Helix-turn-helix protein from Enhygromyxa salina: a minibinder interface followed edit by edit

The surface that the binder covers on this target is a mixed one. Leucines from several helices form an apolar floor, with a valine and a glycine at one end, and the loops around it carry aspartates, prolines and a threonine. The target is the helix-turn-helix protein of Enhygromyxa salina, possibly a single domain of it, and the binder is a 76-residue helical minibinder. All structures and binding outcomes described here are computed estimates, not measurements, and would need to be confirmed by experiment.

Target sequence: MVGDRQLATPCNVALVPTRPLHELLAWNVRRLSHVRGIPLPTLAATIGITPARLDAIFTGDFDPDLDLLNKIANALGVGVGDILADTKLN
Starting binder sequence: MSPLALFVAVVLRHRGSWPLSPEEIARASPEELIRILEAFARRDGVGSSREIRDMRRWFQRNAPQARQLLIELVQQ

Here is the predicted structure of the unmutated complex.
Amino acid sequence: MVGDRQLATPCNVALVPTRPLHELLAWNVRRLSHVRGIPLPTLAATIGITPARLDAIFTGDFDPDLDLLNKIANALGVGVGDILADTKLN
Amino acid sequence: MSPLALFVAVVLRHRGSWPLSPEEIARASPEELIRILEAFARRDGVGSSREIRDMRRWFQRNAPQARQLLIELVQQ
Repeated sequence: MVGDRQLATPCNVALVPTRPLHELLAWNVRRLSHVRGIPLPTLAATIGITPARLDAIFTGDFDPDLDLLNKIANALGVGVGDILADTKLN
Repeated sequence: MSPLALFVAVVLRHRGSWPLSPEEIARASPEELIRILEAFARRDGVGSSREIRDMRRWFQRNAPQARQLLIELVQQ
């Protein structure tokens, strides 16, 4: 109970919180990049953005549109659903 | 919040209670799917009225890809 089981702490005891989009992307894209052997700078170059822009997507400082998500997924050889997978929250 | 982010948040929050099977999602009109998404967003207080309208326009513009993404997400 790493100190977050307080009365009025709604997330960890009764409910599974949804992860924000940028956290899902950071986890899945980094994981798939590693598994597929595609360095993140190479991924960024393939989809036509800078590595800094890719990092901004992961931190939530830039909101990608669906076309950009498709480019990321295609460069990794997966579907958009795979880069948005939320298996940890279920 | 971007329209895509709102869409993903709504779908993931409600995927365990989504009222349509993947086959029904594939057959439904874009308008029917949009109305379900809007109802869930309003019920939970997720997204302002403006953000919900922007999500609607985004879904209409991207309907084939958004439908496919909806199917993939509700199956997880």

In the starting design, two binder helices do most of the work. On helix 1, L4 rests against target L21, D65 and L69, A5 touches L21, and L12 lies against D86. On helix 4, W58, N62 and Q65 gather around target L66, L69 reaches V80 and L84, L73 covers L84, and the side chain of E72 hydrogen-bonds to the backbone of G81. Among the loop residues, S2 sits against D63, the side chain of R15 hydrogen-bonds to the backbone of D86, and Q76 does the same with G81 and D86 while touching A85. This design is the first reference. Each later design is compared with the reference of its moment and replaces it only if predicted to be better.

The first design carries L4->R + A9->V, both on binder helix 1. It is predicted to bind the target far worse, and the reference stands. L4 lies against target L21, D65 and L69, while A9 only grazes T18. With both edits the model no longer places the binder reliably, so there are no new contacts to read. A charged arginine probably sits poorly against the two leucines, though the pair of edits leaves the blame unassigned.

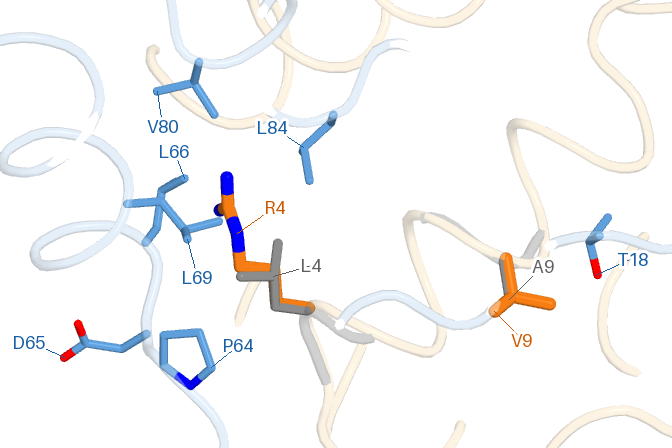
L4->R + A9->V in the binder, laid onto the earlier design's pose, with old side chains gray, new ones orange, and target residues including T18, D65, L69 and L84 blue. These views use one predicted model apiece and draw its polar contacts as dashes; a bond that most other predictions lack is treated as absent in the text.

Another design carries L69->W + L73->F, on binder helix 4. The predicted verdict on binding is that it worsens greatly, and the reference is kept. L69 rests on target V80 and L84, and L73 on L84. The variant has no dependable placement against the target. Both new side chains are larger and aromatic, and the space beside V80 and L84 may not admit them, but the two edits cannot be separated.

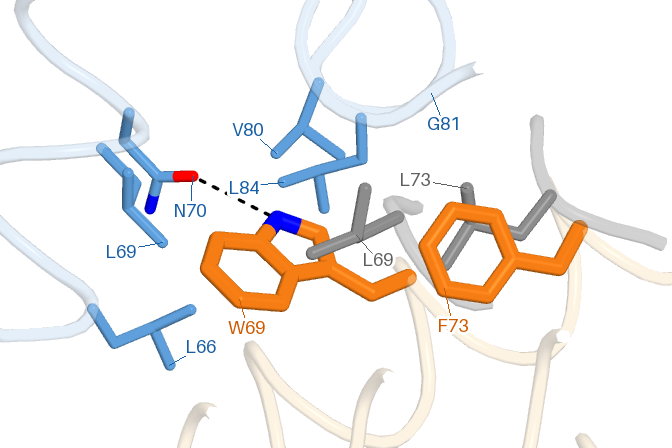
L69->W + L73->F in the binder, with target residues L66, L69, N70, V80, G81 and L84.

The next design joins L12->M on helix 1 to N62->Y on helix 4. Toward the target it is predicted to be neither stronger nor weaker than the reference, which therefore stays. M12 keeps the contact of L12 with target D86, whereas Y62 loses the hold that N62 has on L66. Methionine is apolar and close to leucine in size, which may be why position 12 changes so little. The lost contact at 62 has no visible cost here.

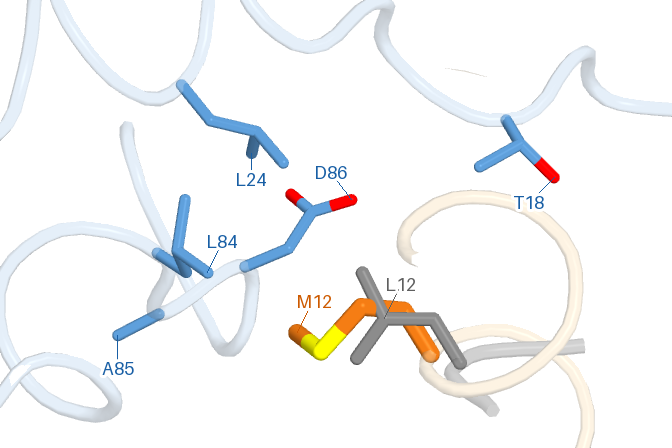
L12->M in the binder, with target residues T18, L24, L84, A85 and D86.

L4->V is a single edit on helix 1. Set against the reference, the variant is predicted to bind tighter, and it becomes the new reference. The contact pattern does not obviously announce this. L4 lies firmly on target L21, D65 and L69, while V4 makes only light contact with these residues and with P64 and L66. S2 gains a hydrogen bond to D63, and Q65 lets go of L66. The smaller valine may let the neighboring loop settle closer to D63, but this is a tentative reading.

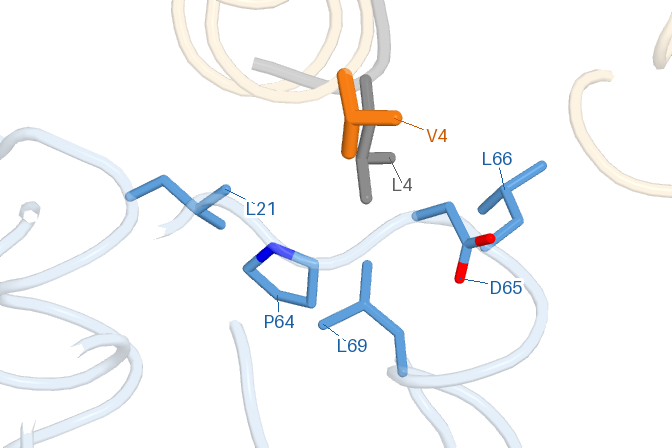
L4->V in the binder, with target residues L21, P64, D65, L66 and L69.

W58->I replaces the tryptophan on helix 4. Predicted binding is unchanged, tentatively, and the reference stays. W58 lies broadly on target L66, and the smaller I58 only brushes it. Elsewhere, Q65 moves onto L66 and the side chain of E72 hydrogen-bonds to the backbone of V80, while R15 loses its hydrogen bond to the backbone of D86. The gains and losses plausibly cancel, which suggests that the large aromatic ring is not essential here.

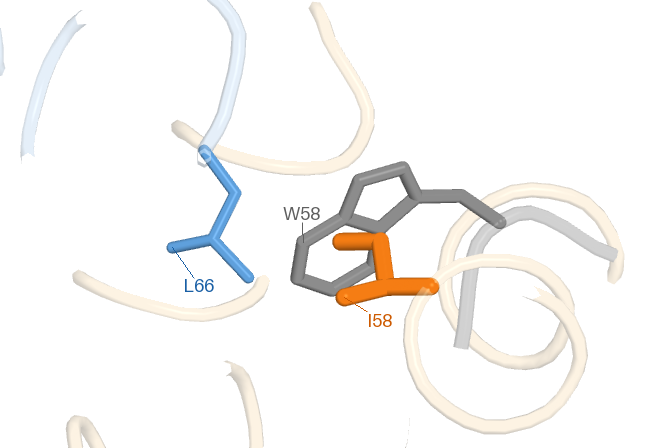
W58->I in the binder, with target residue L66.

A5->R + L12->K places two basic residues on helix 1. Introduced together, they give a predicted affinity that is improved, and the design becomes the reference. A5 touches only target L21. R5 keeps that contact and adds a salt bridge with D63 and a hydrogen bond to H22. L12 lies on T18, and K12 stays there while reaching L24, forming a salt bridge with D86 and hydrogen-bonding to the backbone of L84. R15 now also makes a salt bridge with D86, and Q65 contacts L66 and N70. Positive charge facing target aspartates is the likely reason, but the two edits arrive together and neither can claim the gain alone.

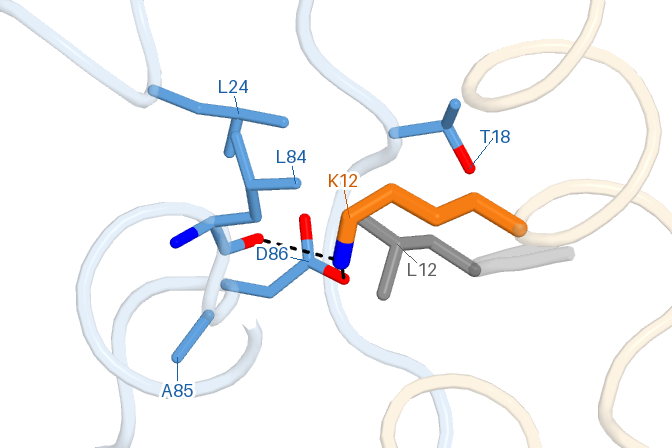
L12->K in the binder, with target residues T18, L24, L84, A85 and D86.

A66->L enlarges a small residue on helix 4. The variant is predicted to bind as well as the reference, with no gain and no loss, and is not carried forward. A66 only grazes target L66, while the new leucine rests squarely on it, and N62 joins in. On helix 1, however, R5 loses its hydrogen bond to H22 and its packing against D63, and K12 leaves L24. The added apolar contact is probably offset by these losses.

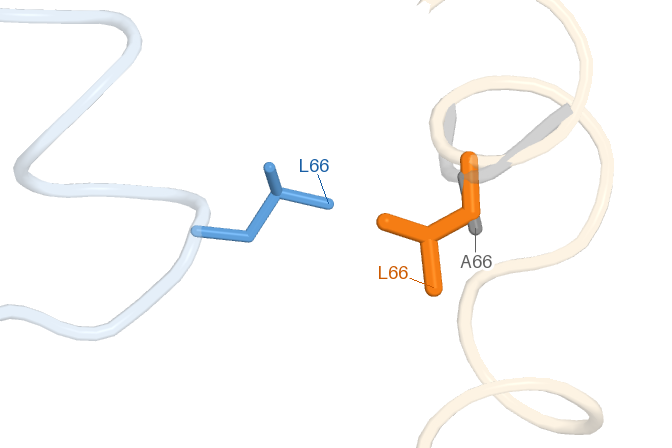
A66->L in the binder, with the old binder laid onto the new pose, and target residue L66.

The next design combines R5->Q on helix 1 with W18->F in a loop. The predicted verdict on binding is that it worsens, and the reference remains. R5 holds target L21, H22 and D63, the last through a salt bridge, whereas Q5 keeps only L21. Position 18 has no lasting contact with the target before or after. S2 also leaves D63 and L73 leaves L84, although E72 picks up contacts with G79 and the backbone of V80. Glutamine is uncharged and cannot replace the salt bridge, which is a likely part of the loss; any share from W18->F remains open.

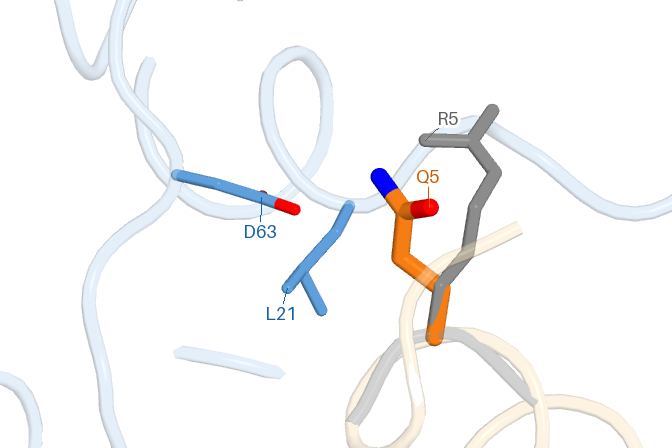
R5->Q in the binder, with the old binder laid onto the new pose, and target residues L21 and D63.

L73->K changes one residue late in helix 4. Toward the target, this design is predicted to be much the weaker binder, and the reference stands. L73 covers target L84, and with lysine there the model finds no trustworthy placement for the binder. A charged side chain is likely a poor substitute for an apolar one against a leucine.

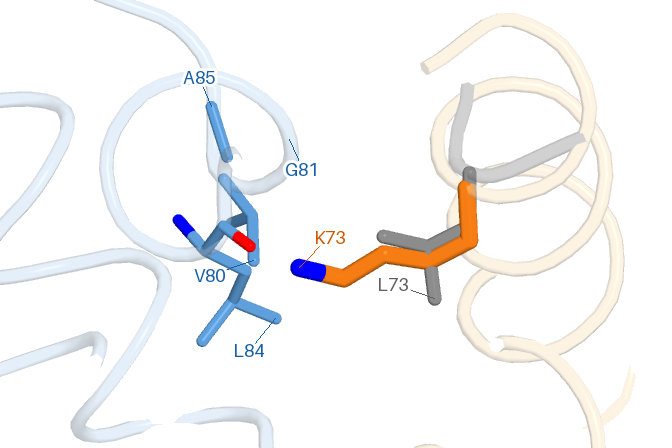
L73->K in the binder, laid onto the earlier design's pose, with target residues V80, G81, L84 and A85.

K12->R exchanges one basic residue for another on helix 1. Against the reference, the variant is predicted to bind far more weakly, and it is set aside. R12 retains much of what K12 does: the salt bridge with target D86, the hydrogen bond to the backbone of L84 and the contact with L24. It leaves T18, however, while R15 loses its own salt bridge with D86 and R5 its hydrogen bond to H22. The bulkier arginine may crowd R15 at the shared aspartate, though the contacts hardly account for so large a drop.

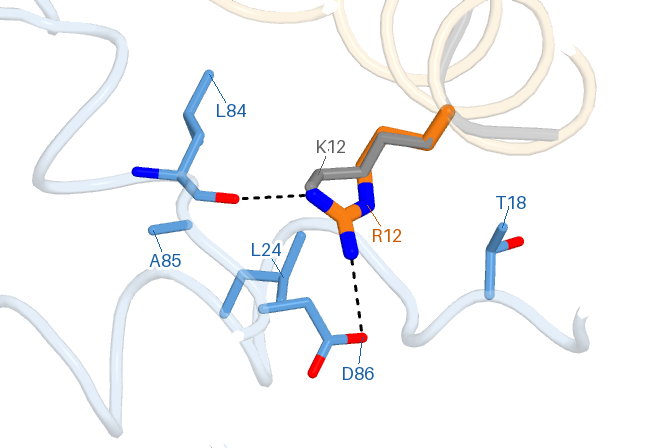
K12->R in the binder, with the old binder laid onto the new pose, and target residues T18, L24, L84, A85 and D86.

L69->Q puts a polar residue in the middle of the helix 4 contact. Predicted binding is greatly reduced, tentatively, and the reference is unchanged. L69 lies on target V80 and L84, and the glutamine variant has no reliable pose. Glutamine is similar in length to leucine but polar, so the loss of apolar character is the probable cause.

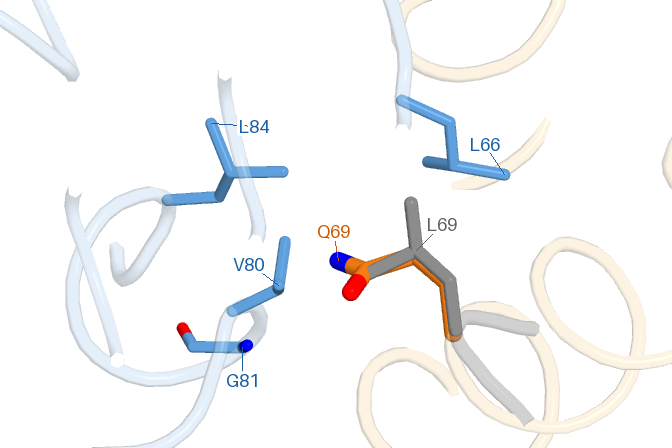
L69->Q in the binder, laid onto the earlier design's pose, with target residues L66, V80, G81 and L84.

L73->V keeps position 73 apolar but shortens it. The edit gives a predicted affinity that is severely compromised, and the reference stays. L73 rests on target L84, and the valine variant cannot be placed with confidence. The shorter side chain probably fills the space beside L84 less well, although a missing pose leaves this unproven.

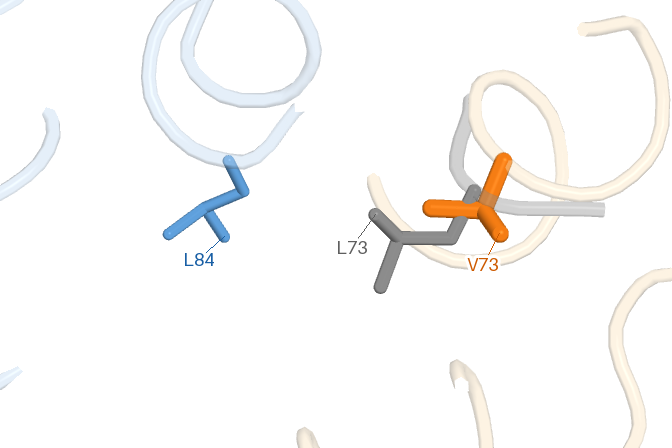
L73->V in the binder, laid onto the earlier design's pose, with target residue L84.

E72->Y replaces an acidic residue on helix 4 with an aromatic one. The design is predicted to bind the target far worse and is not kept. The side chain of E72 hydrogen-bonds to the backbone of target G81, and the tyrosine variant yields no pose worth interpreting. Tyrosine is bulkier and lacks the negative charge, and either difference could disturb this edge of the interface.

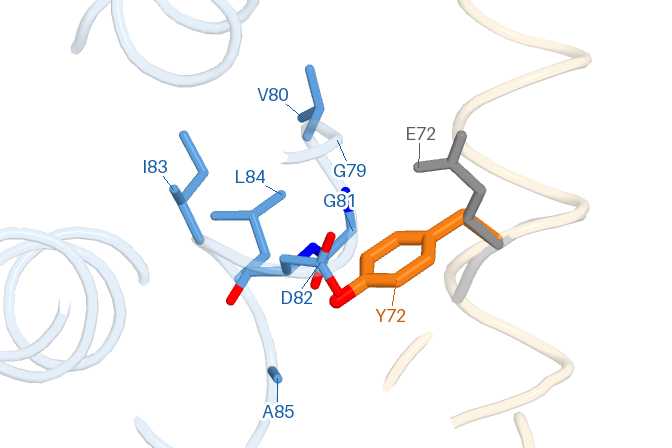
E72->Y in the binder, laid onto the earlier design's pose, with target residues including V80, G81, I83, L84 and A85.

Q65->M + L69->E alters two neighbors on helix 4. The predicted verdict on binding is again a severe worsening, and the reference holds. Q65 touches target L66 and hydrogen-bonds to N70, while L69 covers V80 and L84. No dependable pose survives the pair. A negative charge in the apolar patch around V80 and L84 is a likely problem, in line with L69->Q, but the part played by Q65->M cannot be isolated.

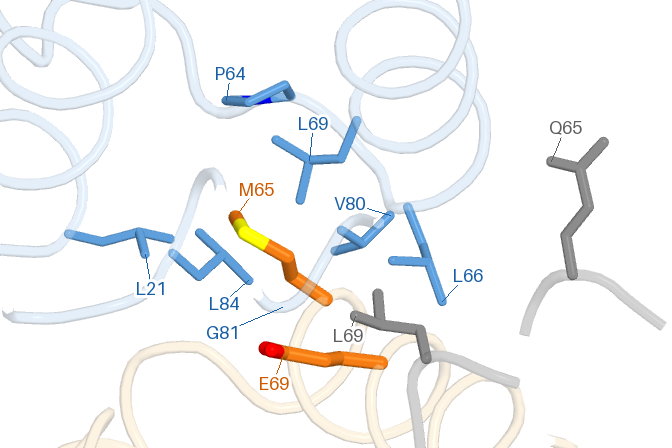
Q65->M + L69->E in the binder, with target residues including L66, L69, V80 and L84.

The next design carries V8->L on helix 1 and N62->D on helix 4. Toward the target it is predicted to be by far the weaker binder, and the reference stays. V8 makes light contact with target L21, L24 and L84, and N62 with L66. The variant has no reliable placement, so the contacts cannot say which edit does the harm. A charged aspartate beside L66 is one plausible cause, and a larger side chain at position 8 is another.

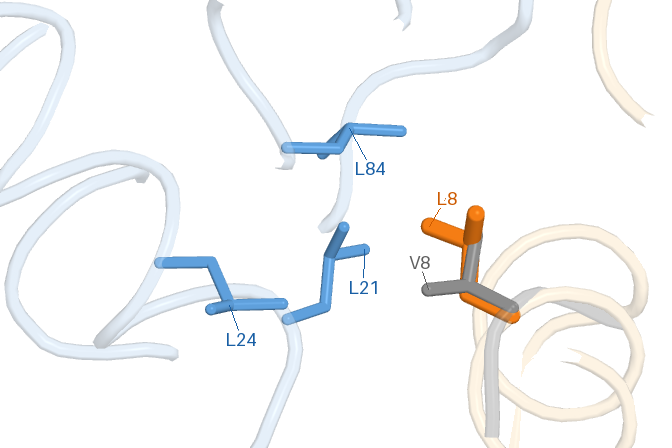
V8->L in the binder, laid onto the earlier design's pose, with target residues L21, L24 and L84.

V4->L + A66->L restores the original leucine on helix 1 and enlarges position 66 on helix 4. Compared with the reference, the variant is predicted to bind tighter, and it becomes the new reference. V4 now touches only target D65, while L4 lies on L21, P64 and L69. L66 of the binder rests on L66 of the target, joined by N62, and K12 packs against D86; R5 gives up its hydrogen bond to H22. More apolar surface against target leucines is the likely benefit. Since A66->L alone leaves this same reference level, the gain needs V4->L, either by itself or in partnership. The earlier preference for valine at position 4 therefore appears to depend on the surrounding residues.

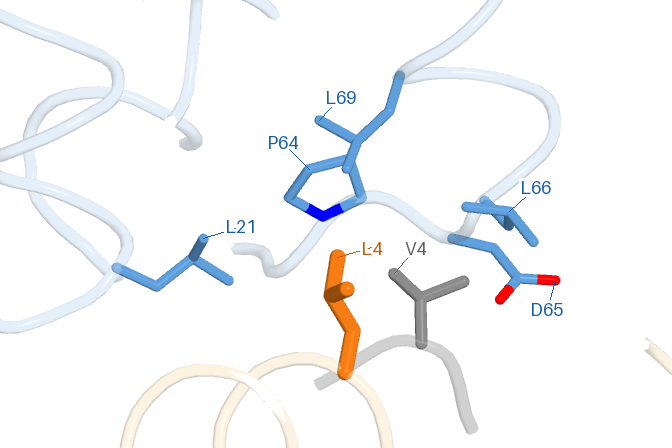
V4->L in the binder, with target residues L21, P64, D65, L66 and L69.

R5->E + K12->L removes both basic residues on helix 1. Predicted binding is greatly reduced, tentatively, and the reference is retained. R5 pairs with target D63 and K12 with D86. E5 keeps only L21, L12 only skims L24 and L84, and the whole pose shifts. S2 leaves D63, and R15 loses its salt bridge with D86. A glutamate near D63 probably adds repulsion where there was attraction, while the lost lysine may also contribute; the two effects are not separated.

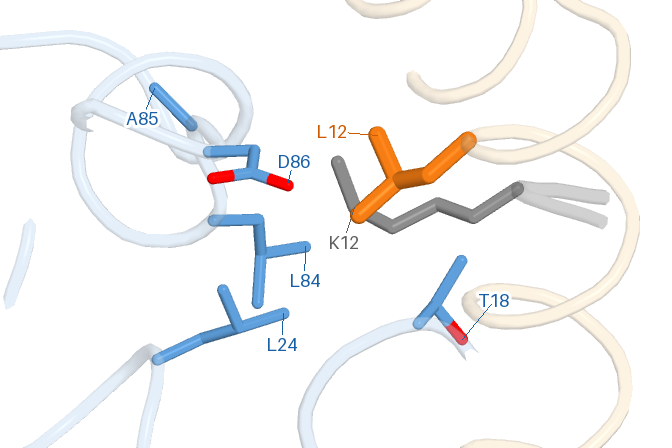
K12->L in the binder, with target residues T18, L24, L84, A85 and D86.

A9->R adds a third basic residue to helix 1. It gives a predicted affinity that is improved, and the design becomes the reference. A9 has no lasting contact with the target, and R9 only skims T18, while K12 loses its packing against D86. The contacts do not explain the gain. A general attraction between the added positive charge and the target's acidic loops is possible, but no specific pairing supports it.

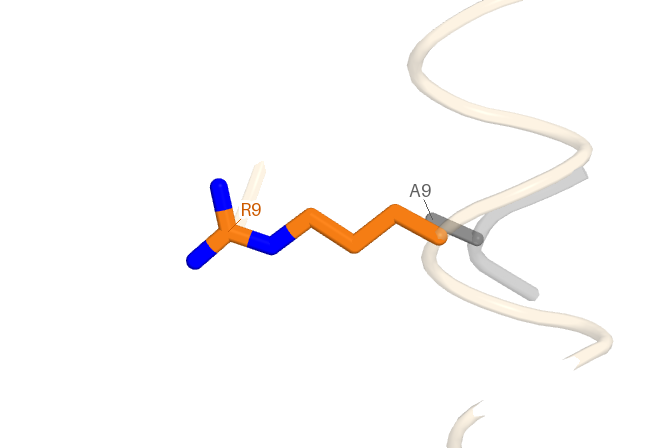
A9->R in the binder, with no target residue close enough to be drawn.

L69->F places an aromatic ring at the center of the helix 4 contact. The design is predicted to bind the target far worse, and the reference stands. Here the model does give a readable pose. L69 lies on target V80 and L84, while F69 keeps V80, turns to L66 and N70, and leaves L84. E72 and L73 gain contacts, but S2 leaves D63 and Q65 loses its hydrogen bond to N70. The larger, rigid ring probably fits this space poorly, and the new contacts do not compensate.

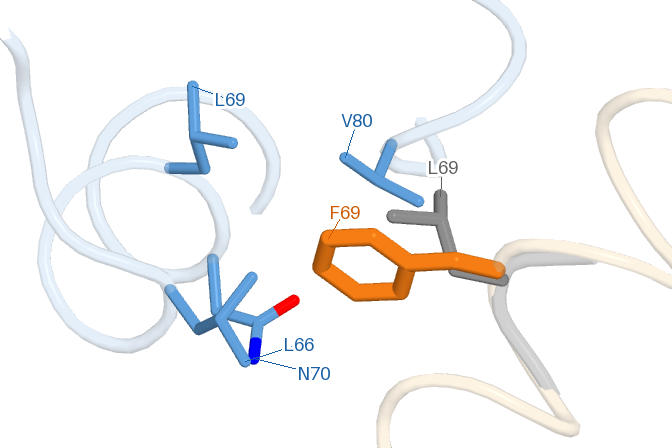
L69->F in the binder, with the old binder laid onto the new pose, and target residues L66, L69, N70 and V80.

The overall best is thus the design that gained A9->R. It differs from the start by A5->R, A9->R, L12->K and A66->L, with leucine back at position 4, and is predicted to bind far better than the starting design.

Final binder sequence: MSPLRLFVRVVKRHRGSWPLSPEEIARASPEELIRILEAFARRDGVGSSREIRDMRRWFQRNAPQLRQLLIELVQQ

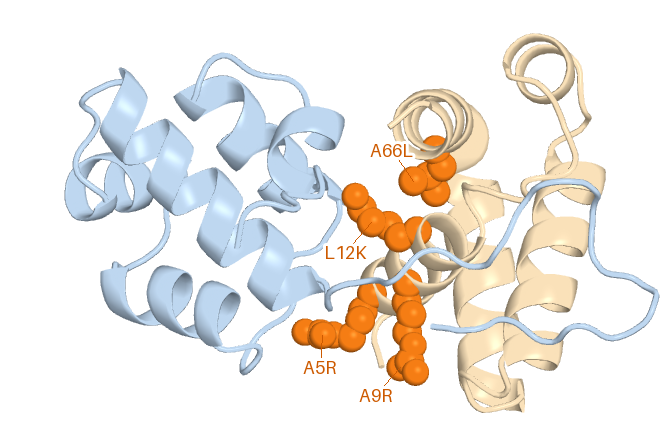
The whole final complex, with the target pale blue, the binder pale orange, and the side chains that differ from the start shown as orange spheres.

Taken together, the predictions favor a binder that meets this target with two kinds of chemistry. The first is apolar and centers on helix 4. Position 69 calls for leucine against target V80 and L84: glutamine and phenylalanine each fail alone, and tryptophan and glutamate fail in pairs. Position 73 also favors leucine, since lysine and valine both fail, even though its contact with L84 is not a steady feature of the final model. Leucine at 66 adds contact with target L66 but shows no benefit alone. At position 4 an apolar side chain is favored, with the choice between valine and leucine depending on context, and arginine there belongs to a failed pair.

The second kind is basic and lies along helix 1. Arginine at 5 faces D63 and lysine at 12 faces D86, and they improve the design together. Lysine at 12 is clearly preferred to arginine, so charge alone is not enough. Arginine at 9 helps for reasons the contacts leave open. R15, which also pairs with D86, as well as S2 and Q76, hold contacts in the final model but are never varied, so their importance is untested.

Some positions are more forgiving or less clear. Isoleucine can replace W58 without predicted loss, and N62 tolerates tyrosine in one pair, while aspartate there appears only in a failed one. E72 should not become tyrosine. What the predictions advise against most consistently is polar, charged or oversized side chains at position 69, and any replacement so far modelled for the leucine at 73. Acidic residues facing D63 are also best avoided, although that evidence comes from a paired edit.